A proline near the start of a target helix lay against a pair of binder phenylalanines, with the edge of a target strand close by. The target was an Asp23/Gls24 family envelope stress response protein from Micromonospora, and its partner was a 65-residue minibinder. Every structure here, and every reported effect on binding, was a computational estimate rather than a measurement.

The target sequence: MTTRPSTGPNPGTGMAAGTTGLSGDAADVARIAAQAASLVPGVSVVRPAAVRLDDRSVGLDLHLITWYGHSVPTIAETVRTVVADQVAAQTGLTVAVVTVTVDDLLVPGVDSSAAGAAAPEDG

The starting binder: NELLLKLIKFKIGFPEYKEDFEDFVKKKPIKTEEDFKEFISELPDVELNENGGYVFPNPFKKKKN

Modelled complex:
């Protein structure tokens, strides 16, 4: 017969209010990178950045989905530049490399999420 | 088909490579995913990963003097 610690983490309200998942500089870098990338015109989705910290430098791997009507190579270059600039400015770390991968390009009426093509959204 | 969709999206999203695409197709039509991978492998600043994503691993290194 064992005592039950019913006061465990079960009642957690799930408030990752800035203190949860704090892994130091890596979490800050990832947040800054995602915010910067999301501001670039033509970017639809920014997945969480993969961050590699070394002594005083950072390597970043970003995955994007872009909207049609925007050049994918241009968006990739813009994202790389903006992310490198913002991370360096806000953290003081040296950004050694930013690798950008564009996973998909969204075209209305072609992708499965085309709102007007398949079905009424709300009825 | 899936390849056709990929080609359409490439043409829409990569206008900078339009001439490269047309030149490649003139020599060898793109009829399979392997053909498309071969085409992308000839481009200088982009790679195609196994998931069909376009990887830009380095800044463009073209410098004009």
């Amino acid at each position: 017969m064992t005592t039950r610690p019913s006061t465990g983490p079960n009642p957690g309200t799930g408030m990752a209010a800035g203190t949860t998942g704090l892994s130091g500089d890596a979490a800050d870098v990832a947040r800054i990178a995602a915010q910067a990338a999301s501001l670039v015109p033509g970017v639809s989705v920014v997945r969480p950045a993969a961050v590699r910290l070394d002594d005083r430098s950072v390597g970043l791997d970003l995955h994007l989905i872009t909207w049609y009507g925007h050049s994918v190579p241009t968006i990739a270059e813009t994202v790389r530049t903006v992310v490198a600039d913002q991370v360096a400015a806000q953290t003081g770390l040296t950004v050694a490399v930013v690798t950008v991968t564009v996973d998909d390009l969204l075209v209305p009426g072609v992708d499965s999420s085309a709102a007007g093509a398949a079905a009424p959204e709300d009825g | 088909n899936e390849l056709l969709l990929k080609l359409i999206k490439f043409k829409i999203g990569f206008p900078e490579y339009k001439e490269d695409f047309e030149d490649f197709v003139k020599k060898k039509p793109i009829k399979t995913e392997e053909d498309f991978k071969e085409f992308i492998s000839e481009l200088p600043d982009v790679e195609l990963n196994e998931n069909g994503g376009y990887v830009f691993p380095n800044p463009f290194k073209k410098k004009k003097n």

At the outset, the binder's first helix reached target Y68, V72 and the region from D104 to D111. The following loop covered that proline, P73, while the binder's second strand paired with target V100 and V102. Each mutant was made from, and compared with, the best design so far, which we'll call the reference. All replacements were in the binder.

## G13Y, P57N and P59E

With G13Y, P57N and P59E, the binder ended up with weaker predicted binding. At the end of the first helix, Y13 kept glycine's backbone hydrogen bond to target V72 and reached W67, Y68, L105 and V107. In the last loop, N57 bonded to target T99, but E59 gave up proline's contact with R80. Binder L5 also lost target V110, so the new contacts may have come at the expense of overall fit.

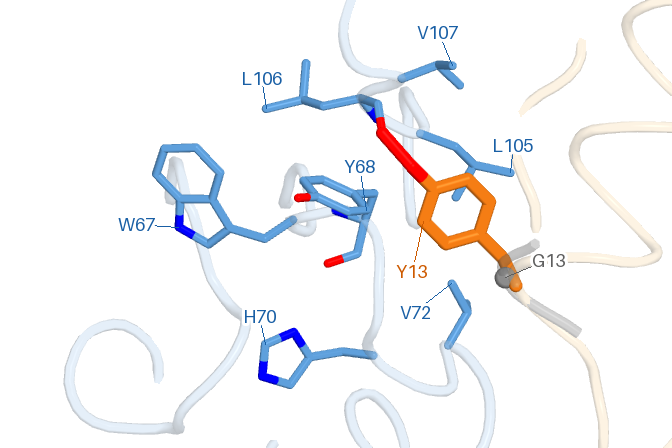
G13Y near target W67, Y68, V72 and L105, with the old side chain gray, the new one orange and target residues blue. In every panel, a dashed line is a polar contact in that particular model; the text follows the consensus of the predictions, so the two can differ.

## L5F, K9L and E16S

Predicted affinity for L5F, K9L and E16S was severely compromised. The mutant could not be placed reliably. In the reference, binder L5 touched target V110, K9 formed salt bridges with D104 and D111, and E16 hydrogen-bonded to S71 and T74. Removing the charge facing those aspartates was one plausible cause.

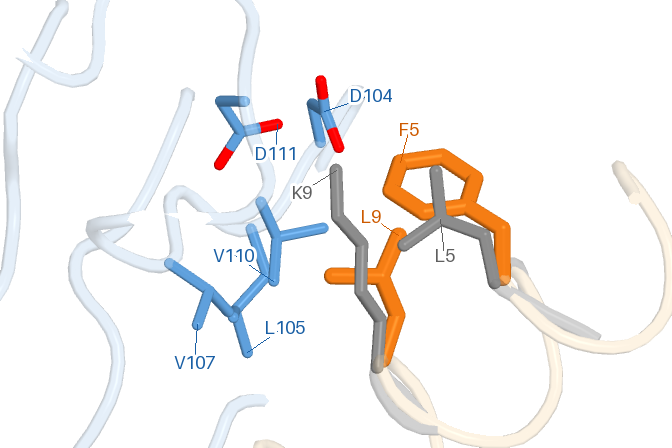
K9L and L5F laid onto the earlier pose, near target D104, V110 and D111.

## G53L, Y54F and F56Y

Next came G53L, Y54F and F56Y, and modelled affinity worsened. All three lay in the second strand. L53 gained contact with target D103, but the backbone bonds to V100 and V102 disappeared, and Y56 kept only P73 and A76. The strand pairing had apparently loosened.

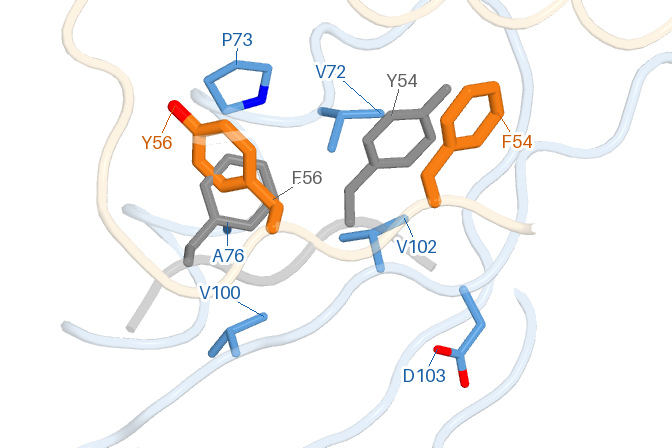
F56Y and Y54F beside target P73, A76, V100 and V102.

## I12V, F14Y and N49D

As for I12V, F14Y and N49D, the binder was expected to bind far worse. No dependable complex emerged. Binder I12 had rested on target Y68 and F14 on V72 and P73, while N49 only grazed T101. A shorter side chain at 12 or a hydroxyl at 14 might have spoiled the nonpolar fit.

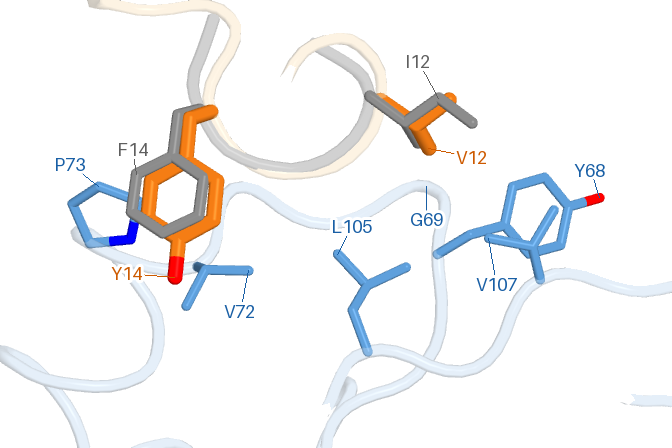
F14Y and I12V with target Y68, V72 and P73.

## G13A and P57K

For G13A and P57K, computed affinity was reduced. A13 kept the backbone bond to target V72 and added side-chain contact, but binder K9 lost its bond to the L105 backbone. K57 found no lasting partner. Perhaps even a methyl group shifted the helix, though losing the loop's rigid proline could also have mattered.

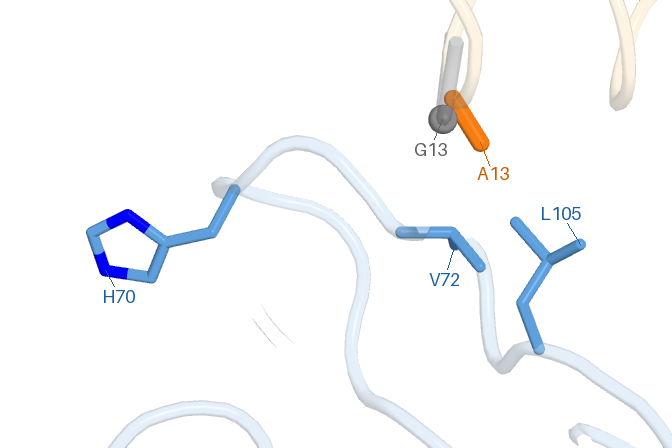
G13A beside target H70, V72 and L105.

## E16Q and V55P

The next mutant carried E16Q and V55P, and predicted affinity fell sharply. Its position on the target was uncertain. Binder E16 had bonded to target S71 and T74, and V55 had leaned on T101. Proline generally suits a paired strand poorly, and glutamine removed a charge that may have favored the start of the target helix.

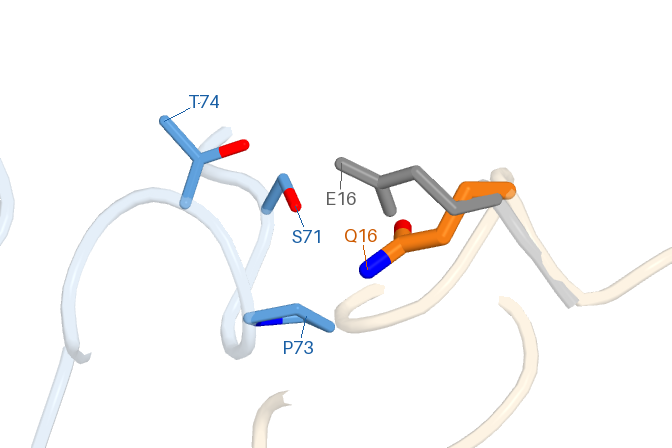
E16Q laid onto the earlier pose, with target S71, P73 and T74.

## N1S and F60Y

With N1S and F60Y, the binder ended up with better predicted binding. Position 1 had no stable contact before or after, and Y60, in the last loop, lost phenylalanine's contact with target E77. The contacts did not explain the gain. Both replacements were carried forward in the new reference.

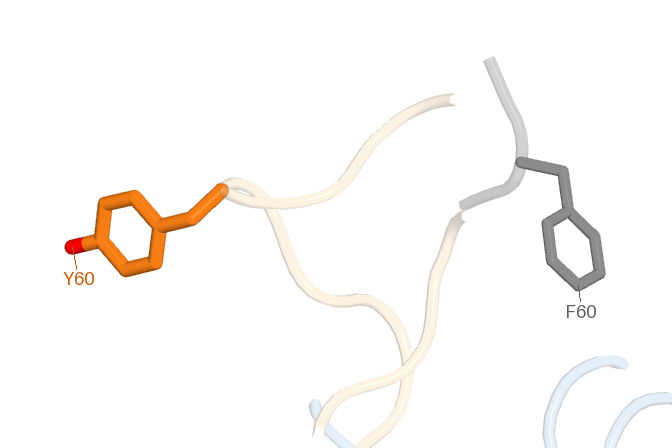
F60Y, with the old binder laid onto the new pose and no target residue close enough to draw.

## L5Y and F56W

Expected affinity for L5Y and F56W was greatly reduced. Y5 still touched target V110, and W56 retained V72, P73, A76, V102 and the backbone bond to V100. Binder K9 and I12 even gained contacts. Tryptophan may have been too bulky, but the contacts themselves offered no explanation.

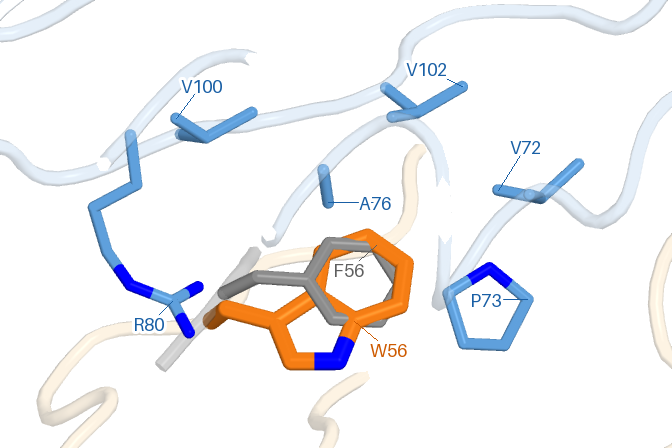
F56W among target V72, P73, A76 and V102.

## N49D and Y54F

Then came N49D and Y54F, and computed affinity declined. In the first strand, N49 had merely brushed target T101, whereas D49 put a negative charge near D103, suggesting repulsion. F54 preserved the backbone bond to target V102, although its missing hydroxyl could have contributed too.

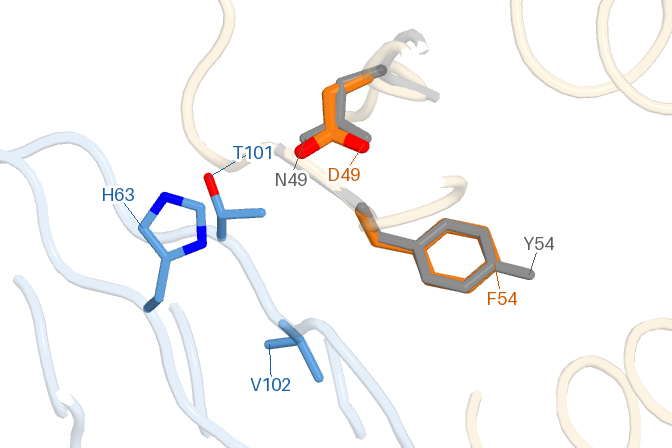
Y54F and N49D with target H63, T101 and V102.

## F14W and E16I

As for F14W and E16I, the binder was predicted to bind much more weakly. It had no trustworthy placement. Both replacements altered the loop over target P73: tryptophan enlarged the ring that had fitted against V72, and isoleucine could not supply glutamate's hydrogen bonds to S71 and T74. Either could have unsettled the loop.

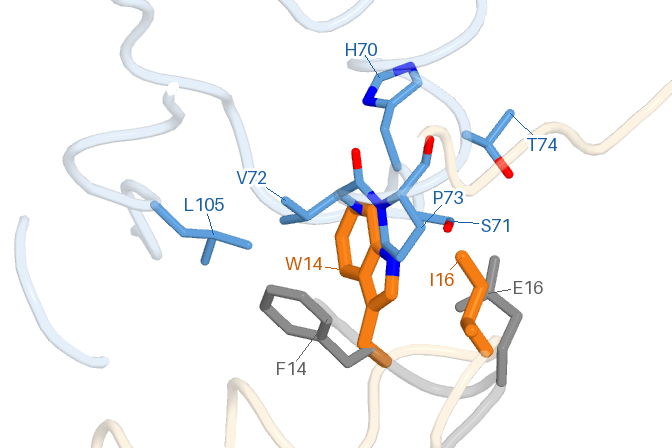
F14W and E16I laid onto the earlier pose, near target S71, V72, P73 and T74.

## Y54F and V55T

For Y54F and V55T, modelled affinity was compromised. F54 held the backbone bond to target V102, while T55 kept valine's contact with T101 and added a hydrogen bond. Nothing in those contacts accounted for the decline, though a new hydrogen bond need not repay the cost of shedding water.

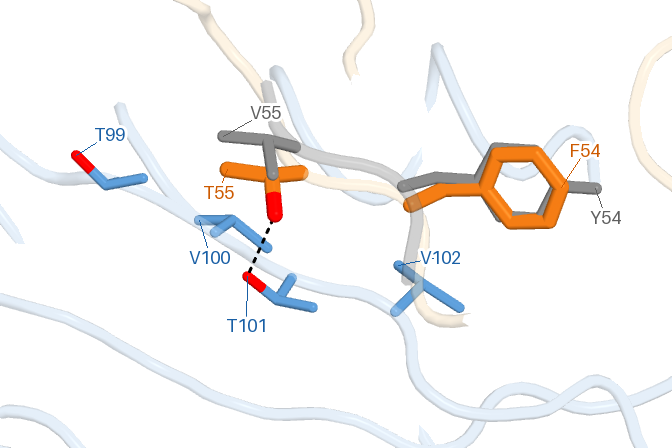
V55T and Y54F along target T99 through V102.

## Y54F, V55S and Y60F

Y54F, V55S and Y60F followed, and predicted affinity dropped steeply. S55 bonded to target T101 as threonine had, F54 stayed paired with V102, and the restored F60 had no regular partner. The larger loss might have reflected serine's weaker preference for strands, the reversal at 60, or both.

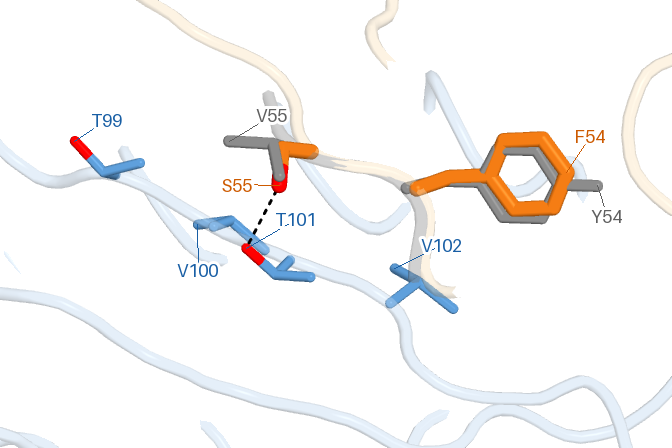
Y54F and V55S opposite target V100, T101 and V102.

## F14I and P57W

With F14I and P57W, the binder ended up with far poorer computed binding. No convincing arrangement was found. Isoleucine removed the flat ring that had covered target V72 and P73, while tryptophan replaced a proline that had skimmed R80, V98 and T99. Lost packing and an altered loop shape were both possible causes.

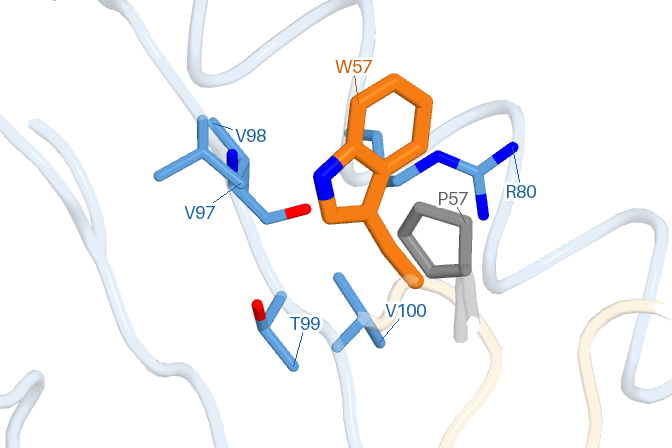
P57W near target R80, V98 and T99.

## I8Y, N51K and N58D

Predicted affinity for I8Y, N51K and N58D was improved. None of the old residues had held a steady contact. Now Y8, in the first helix, reached target V107, and D58, in the last loop, lay against R80 and V97 and hydrogen-bonded to the V98 backbone. Its charge plausibly suited the arginine, which also bonded to the backbone of binder F56 and P57. K51 had no lasting contact. All three entered the reference, with their separate contributions unresolved.

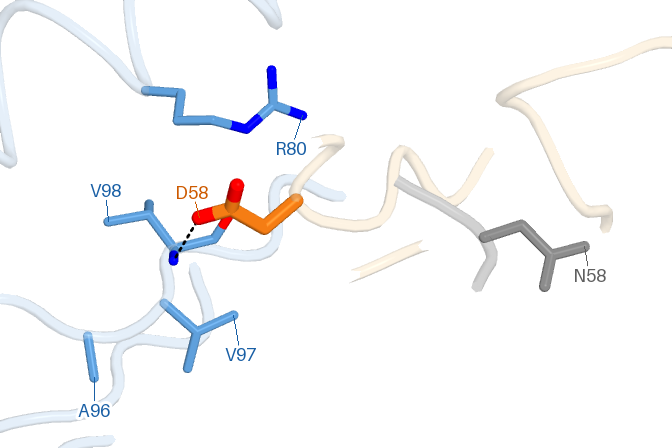
N58D near target R80, V97 and V98, with the old binder laid onto the new pose.

## Y8M and F56Q

Next were Y8M and F56Q, and modelled affinity worsened greatly. M8 touched target V110 instead of V107. Q56 kept A76 and bonded to R80, but lost V72, P73, V102 and the backbone pairing with V100. Binder E16 also let go of target P73 and T74. A polar side chain seemed a poor substitute for a ring on this hydrophobic patch.

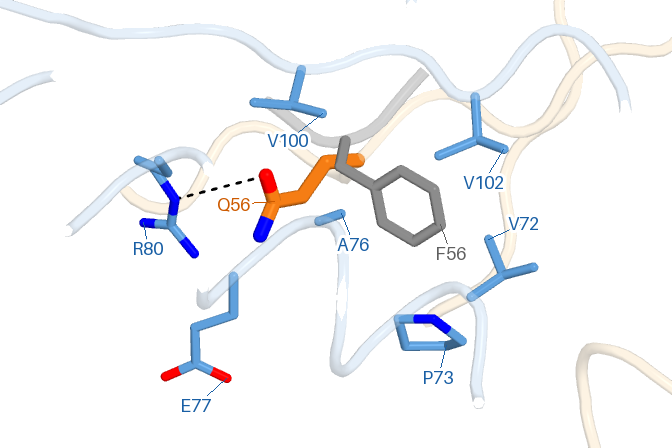
F56Q among target V72, P73, A76, R80 and V102.

## Y54F, P57K and D58N

As for Y54F, P57K and D58N, the binder was expected to bind less well. F54 remained paired with target V102, but K57 lost the backbone bond to R80, and N58 only brushed R80 and V98. This fitted the idea that proline and aspartate helped seat the loop, although Y54F complicated the comparison.

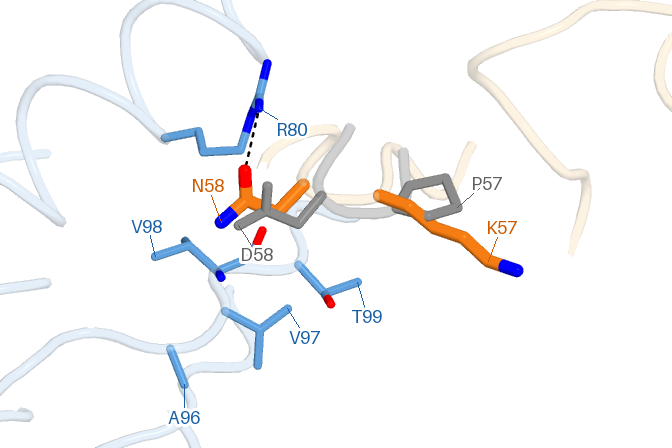
D58N and P57K beside target R80, V97 and V98.

## K9E and P59A

For K9E and P59A, computed affinity was badly compromised. Binder K9's salt bridges to target D104 and D111 vanished, along with its hold on L105, and E9 brought a like charge near D104. A59 lost target R80, and binder I12 lost L105. Charge reversal was a likely contributor.

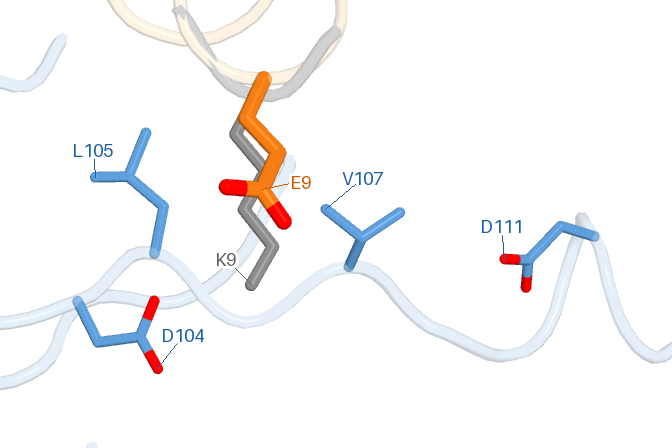
K9E with target D104, L105, V107 and D111.

## F14L and G53N

Then came F14L and G53N, and predicted affinity fell a long way. L14 still touched target V72 and P73, and N53 gained a hydrogen bond to D103, so the contacts left the loss unexplained. The ring's shape or glycine's backbone freedom may have mattered.

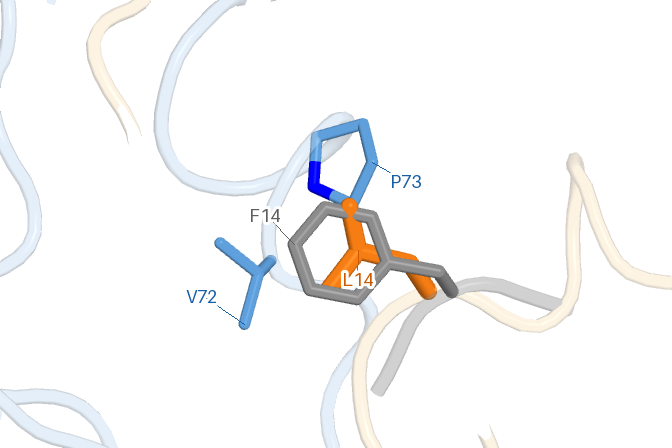
F14L against target V72 and P73.

## The overall best design

The best design combined N1S, I8Y, N51K, N58D and F60Y. It was predicted to bind far better than the start, and its interface was modelled with confidence.

Its sequence: SELLLKLYKFKIGFPEYKEDFEDFVKKKPIKTEEDFKEFISELPDVELNEKGGYVFPDPYKKKKN

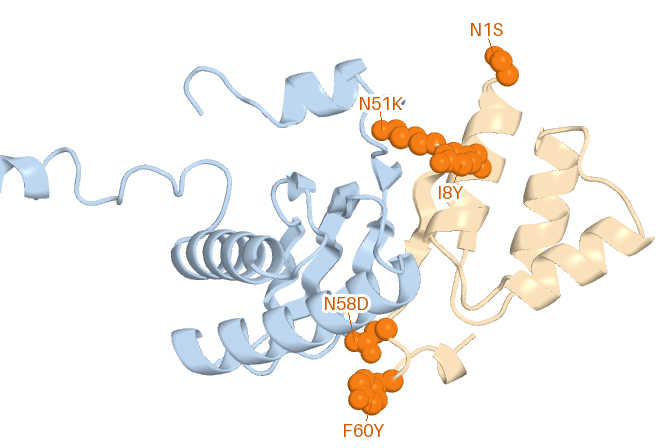
The whole final complex, with the target pale blue, the binder pale orange and side chains that differ from the start as orange spheres.

So what did this target want? The predictions favored phenylalanines at binder positions 14 and 56 over target V72 and P73, and a strand of Y54, V55 and F56 paired with target V100 through V102. Around that core, they favored a positive K9 facing target D104 and D111, and a glutamate at 16 bonding to S71 and T74. The best design also placed an aromatic Y8 on target V107 and an acidic D58, between prolines, beside R80.

The predictions disfavored mutants that replaced either phenylalanine, enlarged the glycines at 13 or 53, removed the hydroxyl at 54, put proline or a small polar residue at 55, or brought negative charge near target D103 or D104. Because replacements always came in groups, these preferences remained inferences, and extra contacts alone were no guarantee of better predicted binding.